The starting design was an 89-residue minibinder that sat with its third helix against a loop and the neighbouring strands of endoribonuclease YbeY from unclassified Chlamydiota. All structures and effects on binding described here were computed, not measured.

Target sequence: MHIHIFNEQSDLPIHSSQVKHLILFVLETFKKKYDEMSVYFVSEEKICAMHQTFFDDPTSTDCISFPMDNENDLGYTILGEIFVCPKAAIDYANAQKKDVFEELSHYVVHGMLHLLGFRDDQEKLKKEMFKKQQSIINKLKTKKLLLAKSQ

Starting binder: GEPRYILRVKDGNGNLQREFTIDAEVAAAVKEVMETRSEDALKNLKEVLKENKELSPEDKARIYLAMKRYARYNAMGEISEGEISIYLN

Along that helix, binder A61, Y64 and L65 met a hydrophobic patch formed by target M68, L74, Y76 and I78, while binder R62, K68 and R69 paired with target E36, D69 and E81, respectively. From the second helix, binder K46 and K50 reached target D73. At the far end of the interface, binder R72 and Y73 rested on target F54.

## Mutant 1: E58→K and R69→K

When E58→K and R69→K were introduced into the third helix, predicted binding improved. Binder K58 lay against target Y76, as the glutamate had. Binder K69 kept the salt bridge to target E81 and added a contact with target F66. Both the extra packing and the removal of a negative charge facing an acidic surface could have helped, but this mutant did not separate them. It became the incumbent, the design on which the next swaps were made.

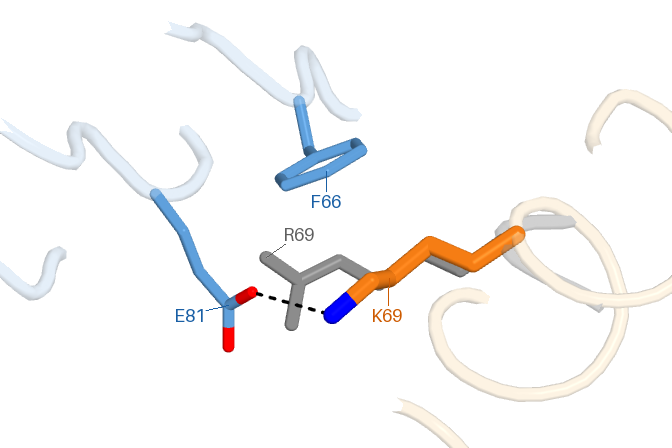
Binder R69→K beside target F66 and E81, with the old binder laid onto the new pose, the old side chain gray, the new one orange and target residues blue. Dashes in these pictures mark polar contacts in a single prediction; the description keeps to bonds found in a majority of the models.

## Mutant 2: R72→A

As modelled, R72→A probably left recognition of the target intact. In the incumbent, binder R72, at the end of the third helix, no longer held a steady contact, so there was apparently little to lose. The alanine touched target F54 without evident benefit and was not kept.

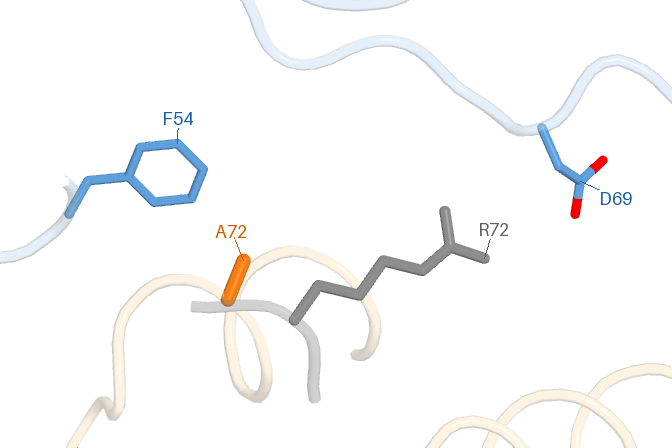
Binder R72→A with target F54 and D69.

## Mutant 3: K69→R

The predicted affinity conferred by K69→R trailed that of the incumbent. The restored arginine still paired with target E81, but it lay against that residue instead of target F66. This single reversion showed that lysine itself mattered, perhaps because its slimmer chain could cover the ring while delivering the charge. Lysine stayed.

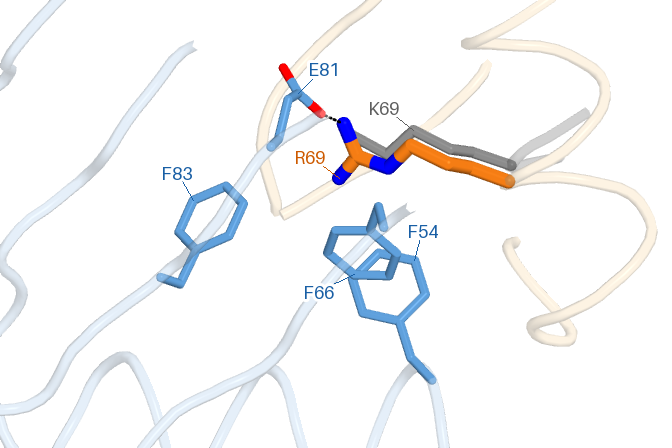
Binder K69→R among target F54, F66, E81 and F83.

## Mutant 4: R72→K

What R72→K did to computed binding was leave it about as it was. Neither side chain held a steady contact from this end of the helix, and the charge was conserved. The incumbent was retained.

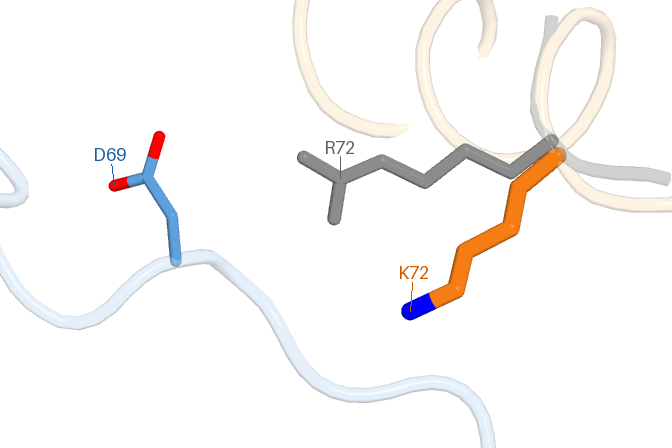
Binder R72→K with target D69.

## Mutant 5: K46→E and K58→N

With K46→E and K58→N, the predicted interface was far worse than the incumbent's. Binder K46 had formed a salt bridge with D73 in the target's loop, whereas the glutamate only rested against target N72. Binder N58 preserved the contact with target Y76. Reversing a charge beside an acidic loop seemed the likelier cause, although both swaps removed a positive charge and neither was tested alone.

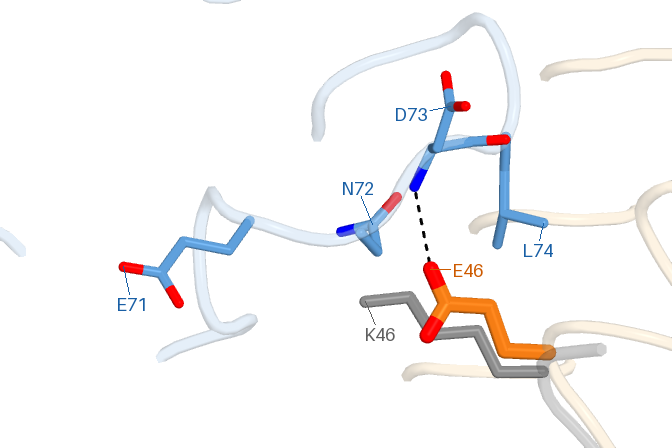
Binder K46→E beside target E71, N72, D73 and L74.

## Mutant 6: A61→V and Y73→M

Carrying A61→V and Y73→M, the design was expected to bind more weakly than the incumbent. In the third helix, valine added target L74 to alanine's contacts with target Y76 and I78. In the following loop, methionine lost tyrosine's hold on target F54, F55 and F66. The pose shifted, separating binder K46 from target D73 and binder Y64 from target M68. Crowding, lost aromatic packing or both could have been responsible.

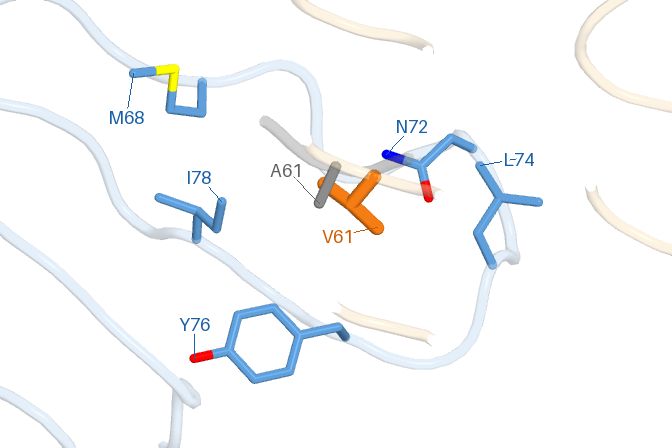
Binder A61→V among target M68, N72, L74, Y76 and I78.

## Mutant 7: N44→R and N74→G

When N44→R and N74→G were introduced, predicted binding stayed about the same. Binder position 44, in the second helix, had no steady partner before or after. Glycine at loop position 74 removed only a glancing contact with target T53 and F54. Neither swap was carried forward.

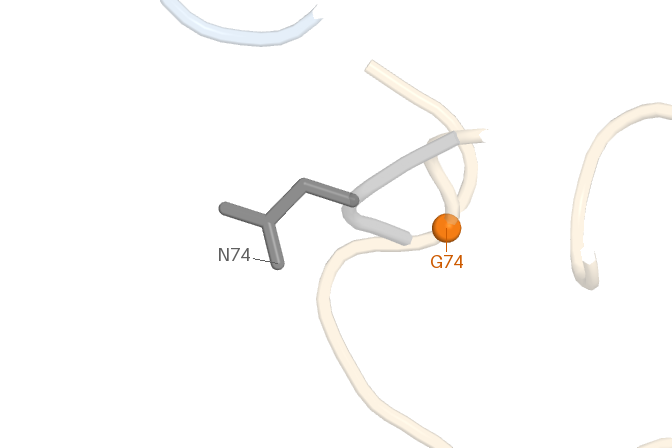
Binder N74→G, with the old binder laid onto the new pose and no target residue near enough to draw.

## Mutant 8: R72→Q and Y73→L

By the prediction, R72→Q with Y73→L probably preserved recognition. Binder Q72 only grazed target F66. Binder L73 kept tyrosine's contacts with target F54 and F66 while giving up F55, which suggested that a branched hydrophobic side chain could serve this patch in place of a ring. The incumbent stood.

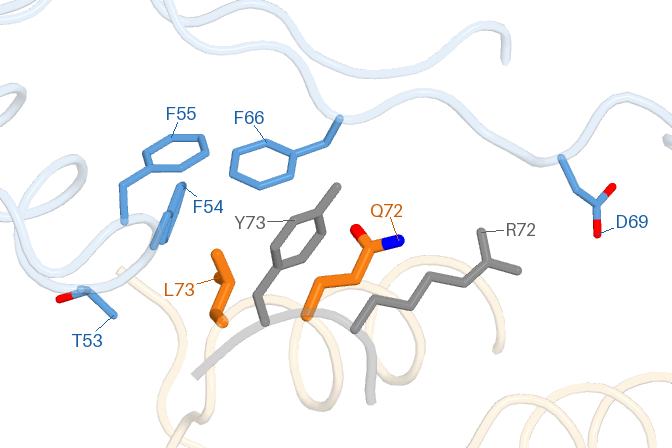
Binder Y73→L and R72→Q with target T53, F54, F55, F66 and D69.

## Mutant 9: D40→S

The modelled affinity with D40→S roughly equalled that of the incumbent. Neither residue at this second-helix position engaged the target. Removing a negative charge away from the interface brought no evident gain, and the swap was set aside.

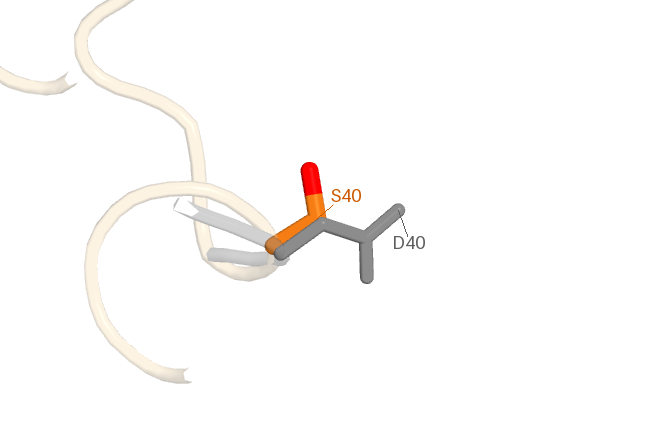
Binder D40→S, with no target residue near enough to draw.

## Mutant 10: K69→Y and N74→D

The predicted effect of K69→Y with N74→D was to weaken binding. Binder Y69 stayed against target F66 and hydrogen-bonded to the backbone of target F66 and P67, but the salt bridge to target E81 was gone. Binder D74 lost asparagine's faint contacts. The new hydrogen bonds may not have repaid the lost ion pair, though the added acid could also have cost something.

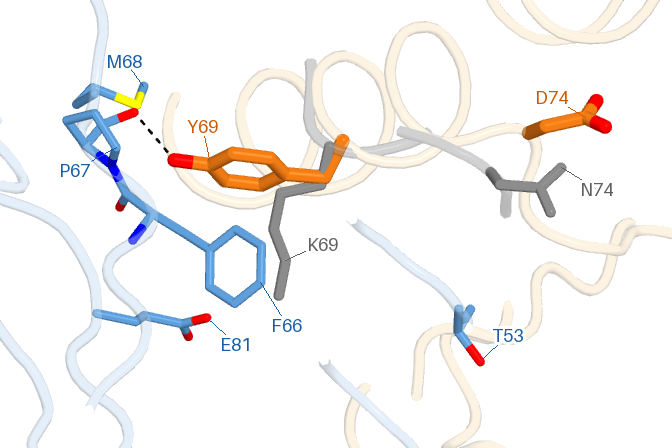
Binder K69→Y and N74→D with target T53, F66, P67, M68 and E81.

## Mutant 11: K60→Q and K69→L

The computed interface for K60→Q with K69→L was worse than the incumbent's. In the third helix, binder Q60 merely brushed target L74, on which the lysine had rested. Binder L69 still covered target F66 but could not pair with target E81. Hydrophobic contact alone again seemed insufficient at position 69, although the two losses could not be weighed separately.

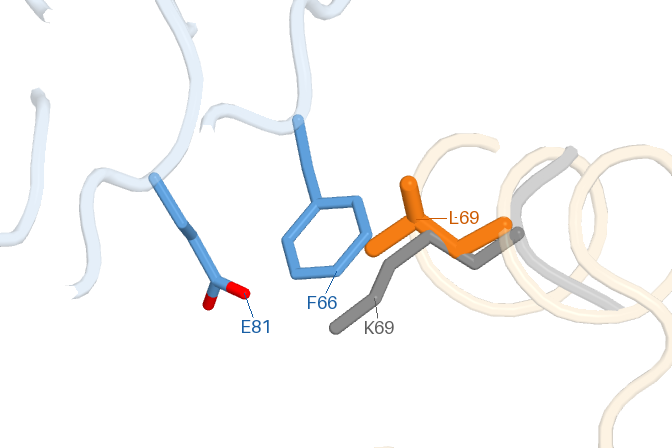
Binder K69→L beside target F66 and E81.

## Mutant 12: A75→G

Carrying A75→G, the design was predicted to bind much like the incumbent. This loop alanine had only skimmed target F54, and glycine made no steady contact. Gains elsewhere, including a salt bridge from binder K46 to target E71, brought no clear advantage, and alanine stayed.

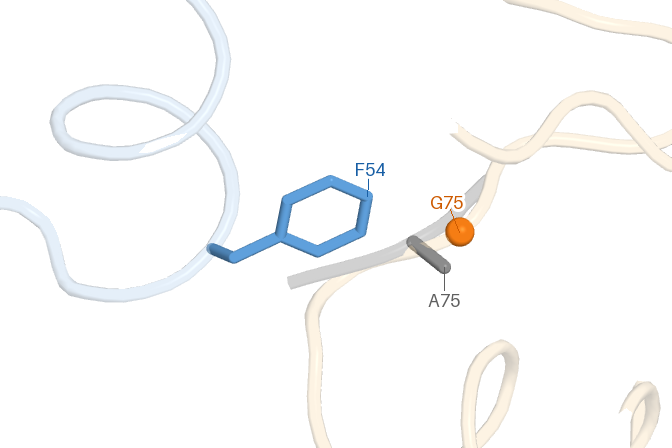
Binder A75→G near target F54.

## Mutant 13: Y73→R

When Y73→R was introduced, modelled binding weakened. The arginine touched target F54 and F66 and gained a salt bridge to target E81, but it left target F55, and binder K69 came away from target F66. Since leucine had also given up F55 without penalty, the likelier trouble was a charge placed among phenylalanines, competing with binder K69 for its partners.

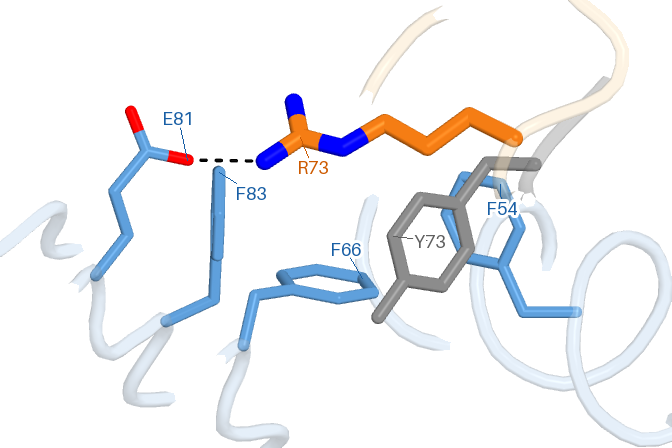
Binder Y73→R with target F54, F66, E81 and F83, the old binder laid onto the new pose.

## Mutant 14: K69→A

As computed, K69→A probably impaired recognition. Alanine reached neither target F66 nor target E81, and the neighbouring binder K68 lost its salt bridge to target D69. This single swap supported the inference that the position needed both the hydrocarbon stem and the charged tip of lysine.

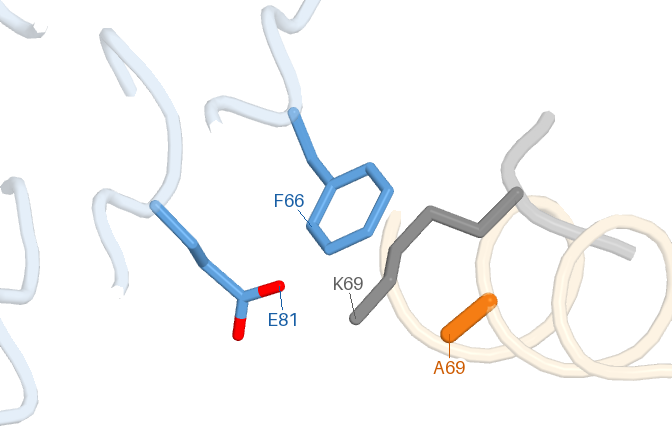
Binder K69→A with target F66 and E81.

## Mutant 15: A61→L

The predicted affinity conferred by A61→L fell far short of the incumbent's. Leucine still met target Y76 and I78, but the pose shifted. Binder K46 lost its bridge to target D73, binder Y64 left target M68, and binder L65 left target E81. New contacts with target N72 and E36 did not compensate. The larger side chain apparently acted as a wedge where a methyl group had allowed close approach.

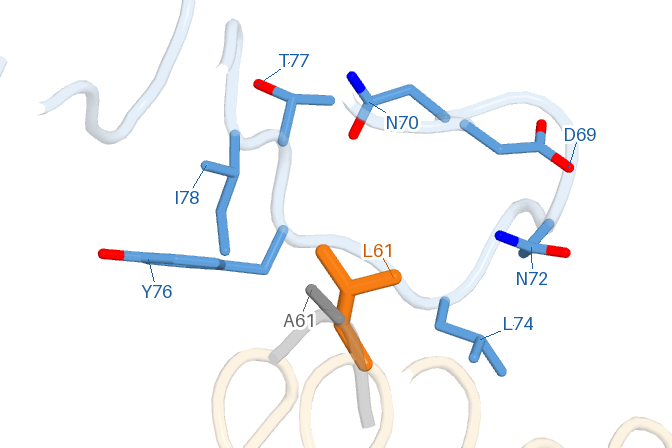
Binder A61→L among target D69, N70, N72, L74, Y76, T77 and I78.

## Mutant 16: R4→K and K58→E

What R4→K and K58→E did to predicted binding was weaken it. Binder position 4, in a loop, had no steady contact in either form. The restored E58 still lay on target Y76 but put its negative charge near target E36. Repulsion was the natural explanation, and it suggested, without isolating the swap, that K58 had contributed to the first mutant's gain.

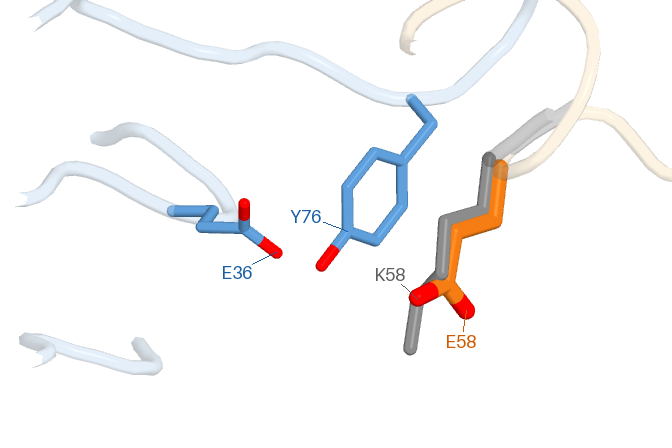
Binder K58→E beside target E36 and Y76.

## Mutant 17: A61→V and N89→H

With A61→V and N89→H, the modelled interface was far poorer than the incumbent's. At the binder's C terminus, histidine settled on target F54, where asparagine had made only glancing contacts. Valine again reached target L74, and binder K46, Y64 and L65 lost the same contacts as in the other mutants with a larger residue 61. That recurrence pointed to valine, though a cost from histidine was not excluded.

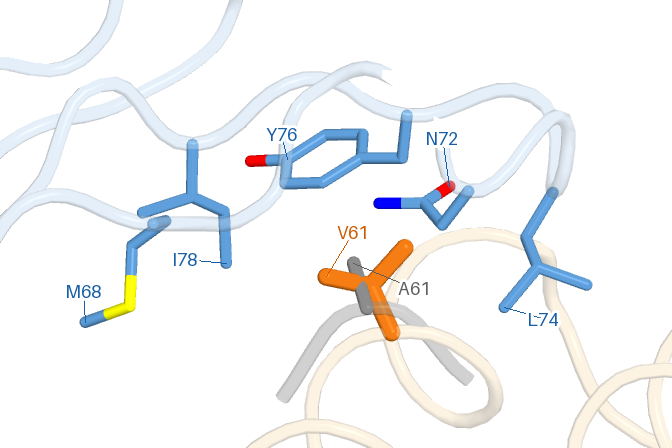
Binder A61→V with target M68, N72, L74, Y76 and I78.

## Mutant 18: L65→Y

Carrying L65→Y, the design was predicted to be a far stronger binder than the incumbent. In the middle of the third helix, leucine had touched target M68 and E81. Tyrosine kept both, extended to target F66, I78 and G80, and hydrogen-bonded to the backbone of target F66 and E81 and to the E81 side chain. Elsewhere, binder R18 gained a salt bridge to target E36, and binder K46 one to target E71. The site appeared to suit a ring that could cover nonpolar surface while bringing a hydroxyl to the polar groups of the strands. This mutant became the incumbent.

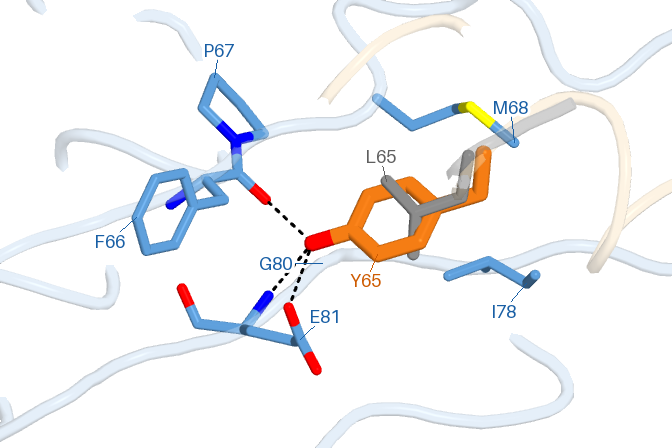
Binder L65→Y among target F66, P67, M68, I78, G80 and E81.

## Mutant 19: Y64→K

When Y64→K was introduced into the new incumbent, predicted binding weakened. Lysine kept this third-helix position in contact with target M68 and L74 but lost tyrosine's packing and hydrogen bond with target E71. Binder K68 and R72 also lost their salt bridges to that glutamate. The tyrosine may have held target E71 in place for its other partners, a role that added positive charge did not fill.

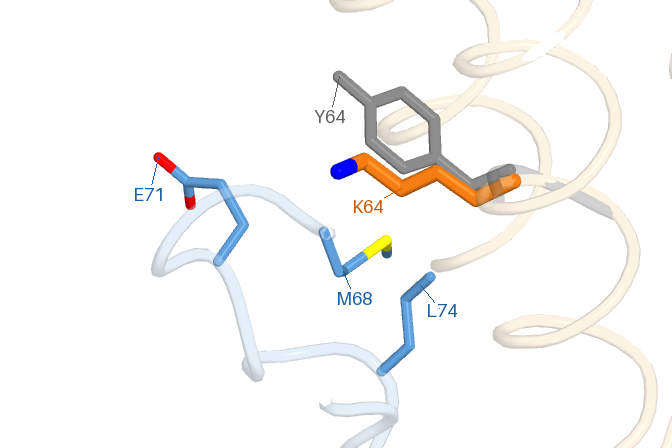
Binder Y64→K beside target M68, E71 and L74.

## The final design

The best design was mutant 18, which carried E58→K, L65→Y and R69→K. It was predicted to bind far better than the starting design, and its interface was modelled with confidence.

Final binder: GEPRYILRVKDGNGNLQREFTIDAEVAAAVKEVMETRSEDALKNLKEVLKENKELSPKDKARIYYAMKKYARYNAMGEISEGEISIYLN

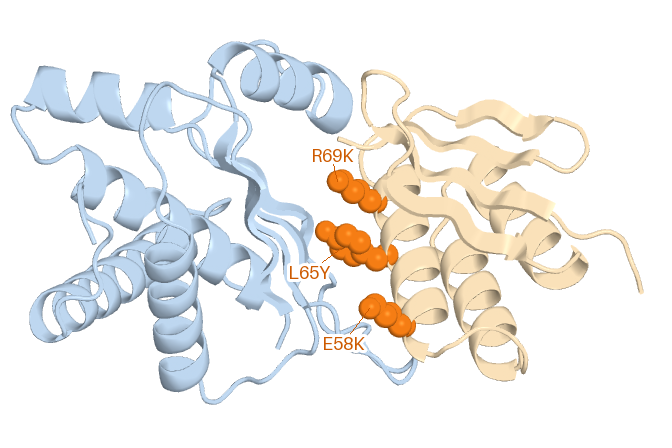
The whole final complex, with the target pale blue, the binder pale orange and the side chains that differ from the start as orange spheres.

The predictions favored a helix that lay close to the target's hydrophobic loop residues, bordered by positive charges facing target E36, D69, E71, D73 and E81. Four binder positions carried its centre: a small alanine at 61, tyrosines at 64 and 65 that combined packing with hydrogen bonds, and a lysine at 69 that met both target F66 and E81. Binder position 73 suited tyrosine, or apparently leucine, against the target's phenylalanines. Lysines at binder positions 46 and 58 were also favored, on the evidence of paired swaps, while positions 40, 44, 72, 74 and 75 each tolerated at least one change before Y65 was introduced.

The changes to avoid, by the same predictions, were extra bulk at binder position 61, acids at 46 or 58, lysine at 64, arginine at 73, and any tested replacement of lysine 69, even arginine. Positive charge seemed to suit this acidic site only where it left the close packing undisturbed.